User: The target is a DUF1579 domain-containing protein from Streptomyces: MSGPHDFDFFHGAWEAHHRRRTDFLAPDSDWEEFTSTSRCWALFDGAANIDEIDMPHLGSKGLTLRLFDPRARTWSLSWSSSRTGTLFPPVTGRFEGGRGEFYGDDTLDDENVRVRFVWSGMSETFARWEQAFSRDGGTTWLTNWIMEFRRPSGTTAG

The starting design is an 89-residue minibinder: DILYPMSKSALEFIFARLERLVAEIVEAPPEERGDPAFIKKVERLIRRLKRFIELVEFNGLENDPKLKAMVKEVKERIKILERVLELSQ

Predicted starting complex, target first:
Amino acid sequence: MSGPHDFDFFHGAWEAHHRRRTDFLAPDSDWEEFTSTSRCWALFDGAANIDEIDMPHLGSKGLTLRLFDPRARTWSLSWSSSRTGTLFPPVTGRFEGGRGEFYGDDTLDDENVRVRFVWSGMSETFARWEQAFSRDGGTTWLTNWIMEFRRPSGTTAG
Amino acid sequence: DILYPMSKSALEFIFARLERLVAEIVEAPPEERGDPAFIKKVERLIRRLKRFIELVEFNGLENDPKLKAMVKEVKERIKILERVLELSQ
């Protein structure tokens, strides 16, 4: 059952390996690979968190604010770029059975898309995140960005 | 329409795709050019070309020599397509 401690695994410092499509809507586009560093801080005694990710390959930093809604028992996840000063539309969802699925809507190239984030494989030292878009209301999905997080060398979790 | 962080190589891929779409419009048979569907297609492509310019600037790459040359070409493509619209209406 989803709760305010669902993201406790993610607190602290991370390095991530990325695979990201050059065109988020094109199944034939190439994958780019790069690395990032990040840190996630607990807020609201765990019922919220924020991270900052540094992605030199993309020439930018990102942040993600995550908020637990105790009435709905869901999380909202909102991302921003260091270049905009605005939050992207949130994705919402929950964890169940060691897997977090979060859904939202966006517009890309004048096309409405459904957005899905998936968190999986979570432990004190590893986590996987995936982004996928659907152009047909959630019937088919194209995975377009994958991050695999590991703790930095010589650093304890936290 | 949200602007995403993009690498130089991702922007180059997008440019190549946009160039193919422009070529399709320019090479379209004359009998298609008055069709409302064709006009909407051209209008959408102009918006995507303008978005490409925004993406280069958003990603801090406006002074990169290769992307700067691509932006210059995109601006020329926009003018061509605007004339296509003018002559089709």

Where do they meet?

Advisor: The binder's N-terminal loop lies across target R20, L58, W79 and D106–L108. Its first helix meets T22, D23 and E32, while its second presents arginines to the acidic D109–D110 loop and a phenylalanine to R83 and T84. Every structure and outcome here is computed, with nothing measured.

User: I'll name binder residues first, then their target partners. Y4 packs against F24 and L108 and hydrogen-bonds to D106, R47 salt-bridges D110, and G60 grazes R83. Does Y4A/R47W/G60W improve recognition of the target?

Advisor: No, predicted recognition worsens, and no reliable pose emerges. Losing the tyrosine or the salt bridge could explain it. The starting design remains the running best.

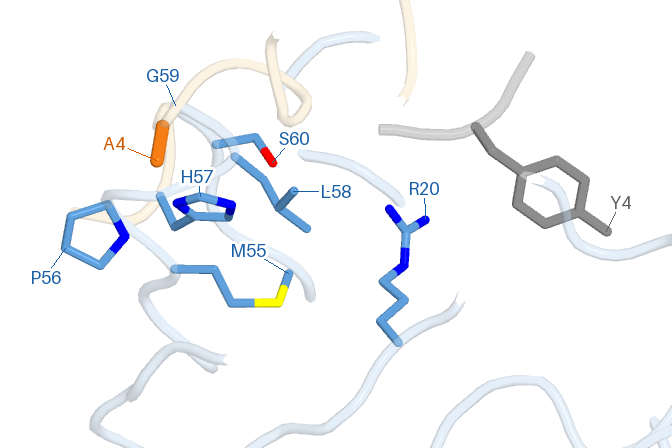
Y4A overlaid on the earlier pose near target R20, H57 and L58, with the old side chain gray, the new one orange and target residues blue. Each close-up shows one of several predicted models, with close polar atoms joined by dashes; the text counts only contacts that most of the models share.

User: D1 hydrogen-bonds to the backbone of L108 and D109. P5 rests on L58 and W79, its backbone bonded to R20, and N59 brushes L58 and R83. Any binding penalty from D1V/P5E/N59Q?

Advisor: Yes, a predicted penalty. The binder's placement becomes uncertain, and no single substitution can be blamed.

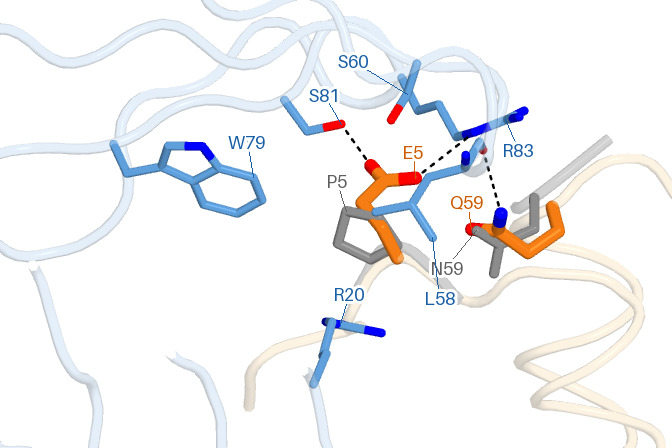
P5E and N59Q with target R20, L58, W79 and R83.

User: F13 lies against T22, D23 and S29, R48 pairs with D109, and K75 has no steady partner. Tell me if F13K/R48E/K75E compromises binding.

Advisor: Yes, predicted binding is compromised, with no dependable pose. R48E puts a negative charge where D109 had a positive partner, so repulsion is plausible.

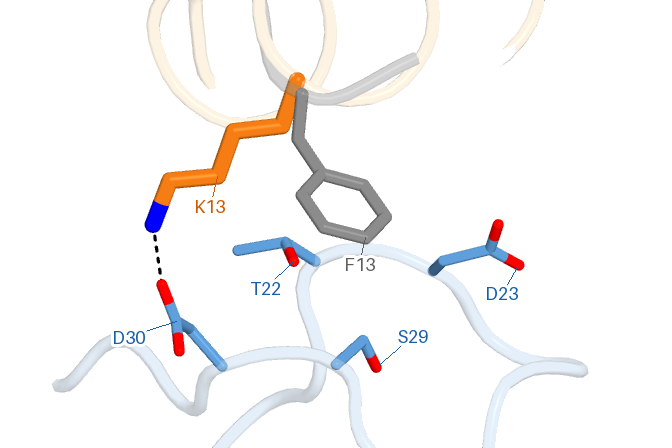
F13K with target T22, D23, S29 and D30.

User: Y4 bonds to D106, F13 covers T22 and D23, and R48 pairs with D109. Does Y4N/F13E/R48N improve recognition?

Advisor: No, it worsens in the prediction, and the docking is unclear. Together these remove aromatic packing and make the binder more negative, which probably suits an acidic site poorly.

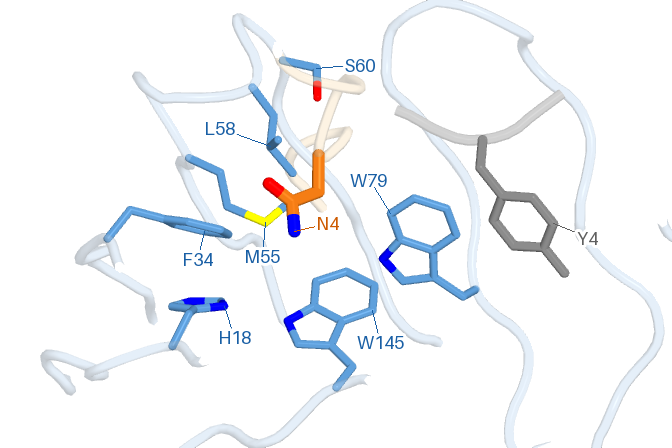
Y4N overlaid on the earlier pose, near target H18, F34, L58 and W79.

User: I2 packs against F88 and D106, Y4 against F24 and L108, and S7 hydrogen-bonds to E32 beside H57. Any penalty from I2F/Y4V/S7M?

Advisor: Yes, a computed penalty, without a trustworthy pose. Neither valine nor methionine can replace the hydroxyls that bonded to target D106 and E32, which may contribute.

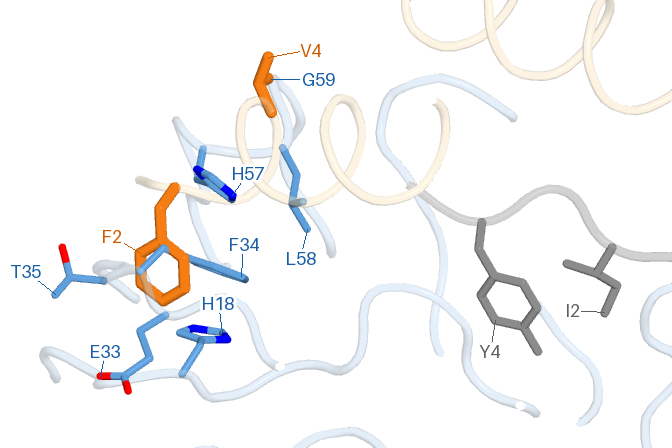
I2F and Y4V overlaid on the earlier pose, near target F34, H57 and L58.

User: P5 sits on L58 and W79, its backbone bonded to R20. Tell me if P5K compromises binding.

Advisor: Yes, binding is predicted to suffer, and the pose becomes unreliable. Lysine may bring an unwelcome positive charge near target R20 and R83.

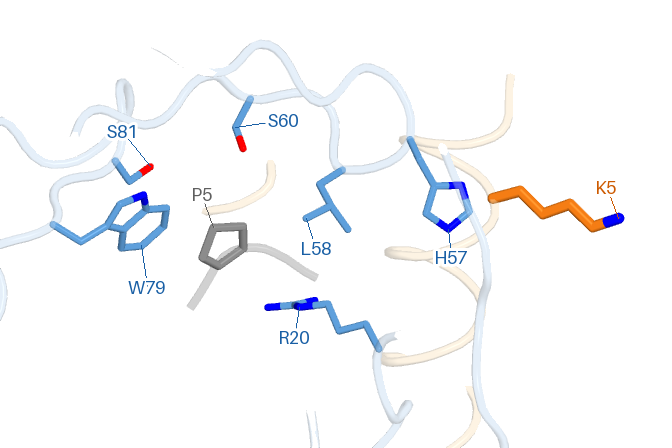
P5K overlaid on the earlier pose, with target R20, L58 and W79.

User: A10 touches T22, R47 pairs with D110, and G60 skims R83. Does A10M/R47D/G60A improve recognition?

Advisor: No, modelled recognition worsens, with no convincing arrangement. Aspartate could repel target D110, or methionine could crowd T22.

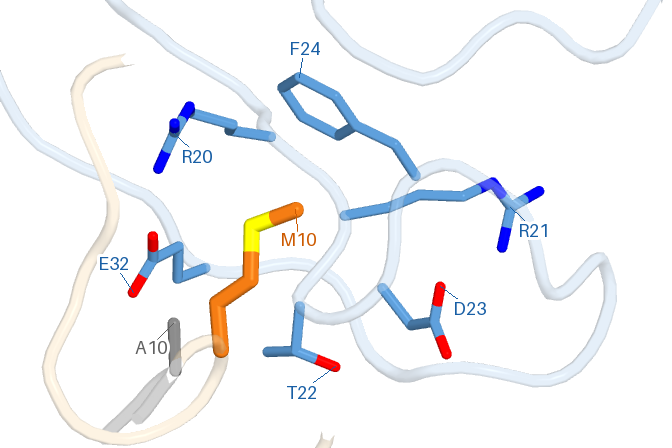
A10M with target R20, T22, D23 and E32.

User: F58 packs against R83 and T84, and its backbone bonds to R83. Any penalty from F58Y?

Advisor: None predicted, and no bonus either. Tyrosine keeps the packing and hydrogen-bonds to target S81, but the backbone bond goes. Elsewhere, binder I2 gains a backbone bond with T107, and target D23 gains a salt bridge to R48 while losing touch with F13. The retained ring seems to be what counts. The running best keeps phenylalanine.

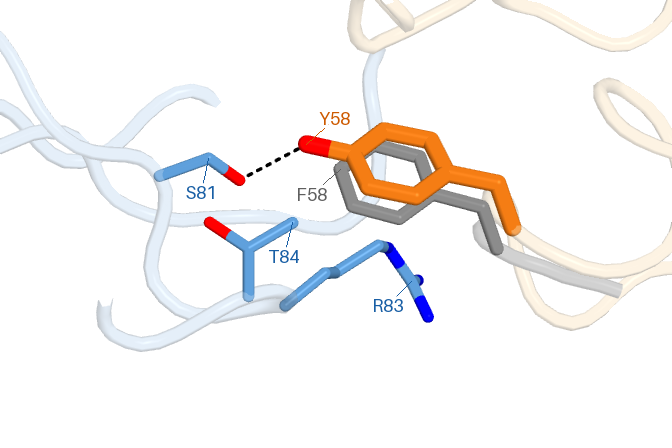
F58Y with target S81, R83 and T84.

User: The rings of Y4, F13 and F58 rest on F24/L108, T22/D23 and R83/T84, respectively. Tell me if Y4L/F13M/F58V compromises binding.

Advisor: Yes, predicted binding is compromised, and the binder finds no clear position. Hydrophobicity alone apparently can't replace at least one of those rings.

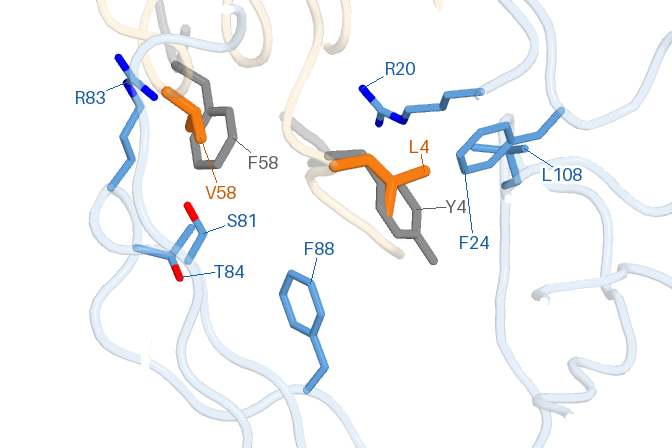
Y4L and F58V with target F24, R83, T84 and L108.

User: M6 grazes R20 and L58, S7 bonds to E32, and R44 bonds to D109's backbone. Does M6A/S7I/R44D improve recognition?

Advisor: No, computed recognition worsens, leaving the pose in doubt. Losing serine's hydroxyl or placing aspartate by the acidic loop could each be responsible.

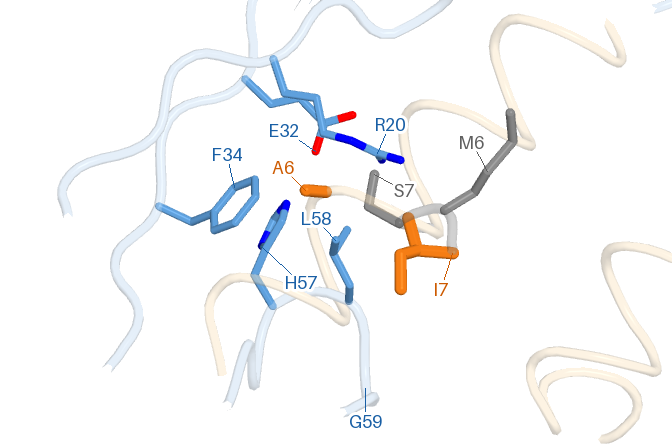
S7I and M6A overlaid on the earlier pose, near target R20, E32 and H57.

User: Back to F58, lying against R83 and T84. Any penalty from F58L?

Advisor: Yes, a predicted penalty, with no secure placement. Since tyrosine is tolerated, this spot probably wants a flat aromatic face against the target's arginine, which branched leucine lacks.

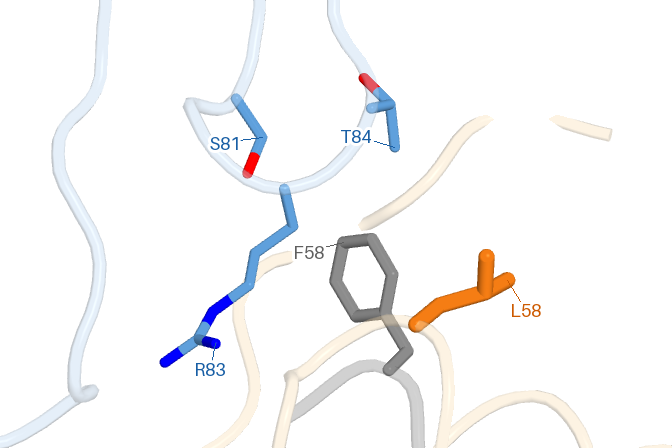
F58L with target S81, R83 and T84.

User: D1 and R44 bond to D109's backbone, and R47 pairs with D110. Tell me if D1F/R44Y/R47Y compromises binding.

Advisor: Yes, modelled binding is compromised, and the complex is poorly defined. Aromatics probably make poor replacements for arginines facing carboxylates, though D1F may also contribute.

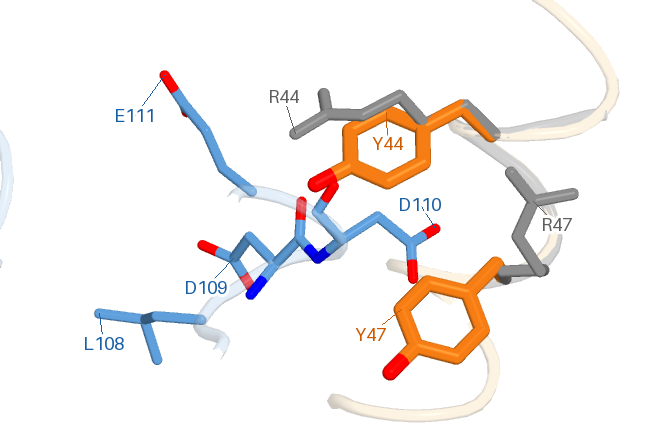
R44Y and R47Y overlaid on the earlier pose, beside target L108, D109, D110 and E111.

User: D1 touches T107 and L108 and bonds to the backbone of L108 and D109, but sits near the like charge of D110. Does D1L improve recognition?

Advisor: No, predicted recognition worsens, with no credible pose. Removing the like charge isn't enough; perhaps a hydrophobic side chain fits badly at this polar edge.

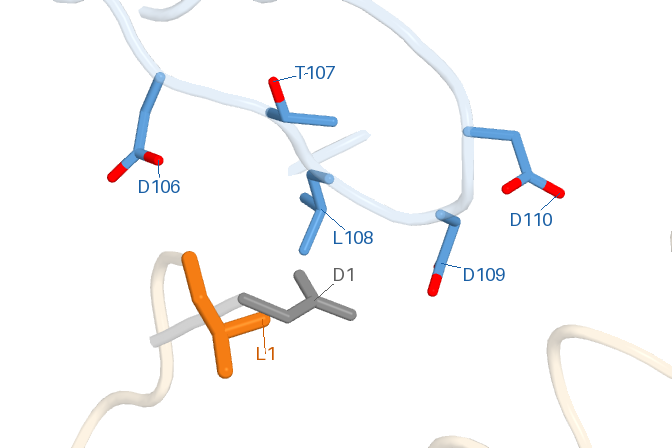
D1L with target T107, L108, D109 and D110.

User: F13 packs against T22, D23 and S29. Any penalty from F13K alone?

Advisor: None; it's a predicted bonus. Lysine keeps contact with target T22 and salt-bridges D30, while binder R48 picks up D23. This acidic loop seems to prefer a positive partner to a ring. The earlier setback with F13K therefore points to R48E, K75E or both. F13K joins the running best.

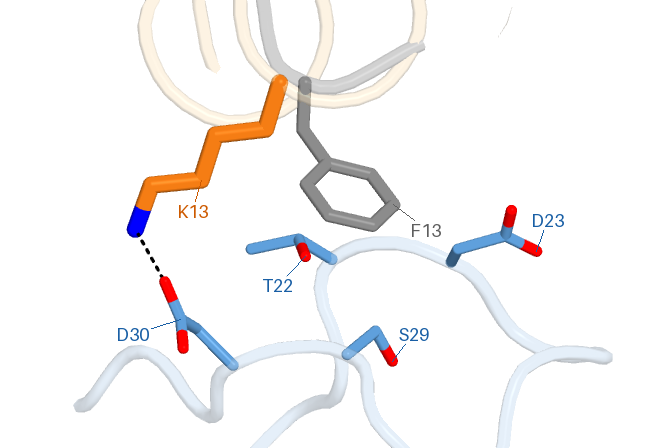
F13K beside target T22, D23, S29 and D30.

User: Now D1 bonds to the L108–D110 backbone, R47 pairs with D110, and F58 rests on R83 and T84. Tell me if D1E/R47F/F58L compromises binding.

Advisor: Yes, predicted binding is severely compromised, and no stable placement emerges. F58L is already unfavorable alone, and losing the salt bridge may compound it.

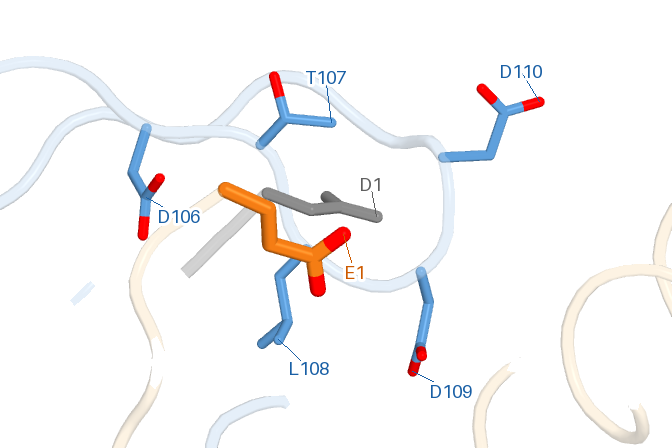
D1E with target T107, L108, D109 and D110.

User: D1 holds that same backbone near D110's charge, P5 contacts R20, L58 and W79, and S9 currently lacks a steady partner. Does D1R/P5D/S9Y improve recognition?

Advisor: Yes, predicted recognition improves, and all three enter the running best. D5 keeps the backbone bond to target R20, loses W79, hydrogen-bonds to S60 and S81, and salt-bridges R83. Y9 packs against T22 and E32 and bonds to D30. R1 only brushes D110, giving up the old bonds but removing the like charge.

Aspartate plausibly complements the target's serines and arginine where lysine can't. P5E's setback could reflect its extra length or its companion substitutions. Credit here can't be divided.

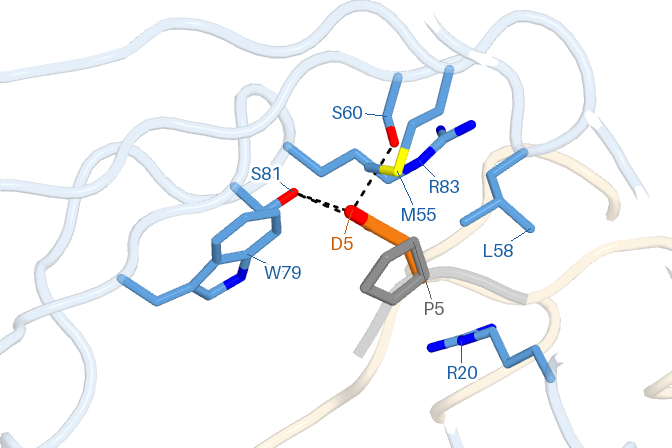
P5D with target R20, L58, S60, S81 and R83.

User: I2 packs against F88, P89 and D106, I14 touches D23, and V84 has no steady contact. Any penalty from I2E/I14T/V84I?

Advisor: None; the prediction shows a bonus, and all three carry into the running best. E2 hydrogen-bonds to target D109's backbone despite D110's nearby charge. Binder R1 now packs against F88 and makes backbone hydrogen bonds with D106 and T107. T14 just grazes T22, and I84 still has no steady partner. A repositioned N-terminus may explain the gain, but no substitution is isolated.

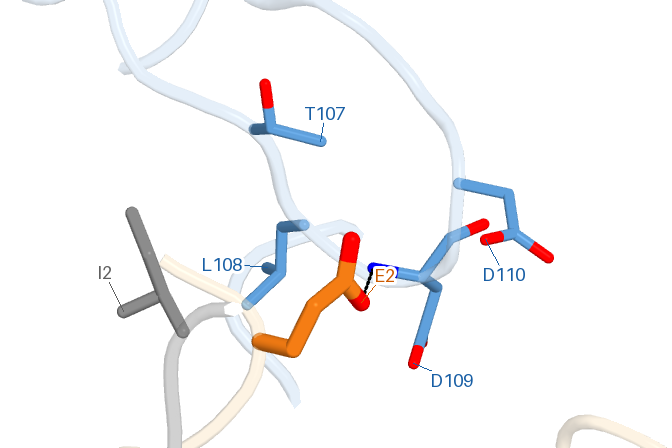
I2E with target T107, L108, D109 and D110, the old binder overlaid on the new pose.

User: Which design is best overall?

Advisor: The one carrying D1R/I2E/P5D/S9Y/F13K/I14T/V84I, predicted to bind far better than the start, with a confidently modelled interface: RELYDMSKYALEKTFARLERLVAEIVEAPPEERGDPAFIKKVERLIRRLKRFIELVEFNGLENDPKLKAMVKEVKERIKILERILELSQ

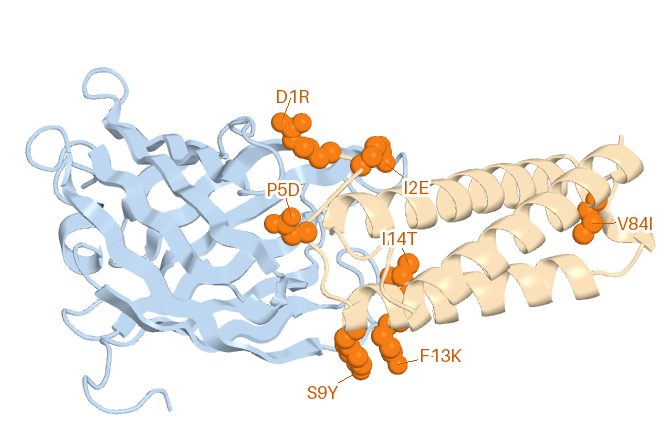
The whole final complex, target pale blue and binder pale orange, with side chains that differ from the start as orange spheres.

User: What does this target want from a binder?

Advisor: The predictions favor positive side chains facing its acidic loops: binder K13 at target D30, R17 at D23 and D28, and R44, R47 and R51 along D109–E111. They also favor an aromatic ring at binder position 58, against target R83 and T84. Positions 13 and 58 have the clearest support, from single substitutions.

From combined changes, they favor binder D5 among target S60, S81 and R83, Y9 over T22 and E32, and R1 and E2 along D106–D109. Binder Y4, bonded to D106, and S7, bonded to E32, look worth keeping, although neither is changed alone.

The predictions argue against leucine at binder positions 1 or 58 and lysine at 5, and, less conclusively, against acidic or aromatic replacements for the second helix's interface arginines.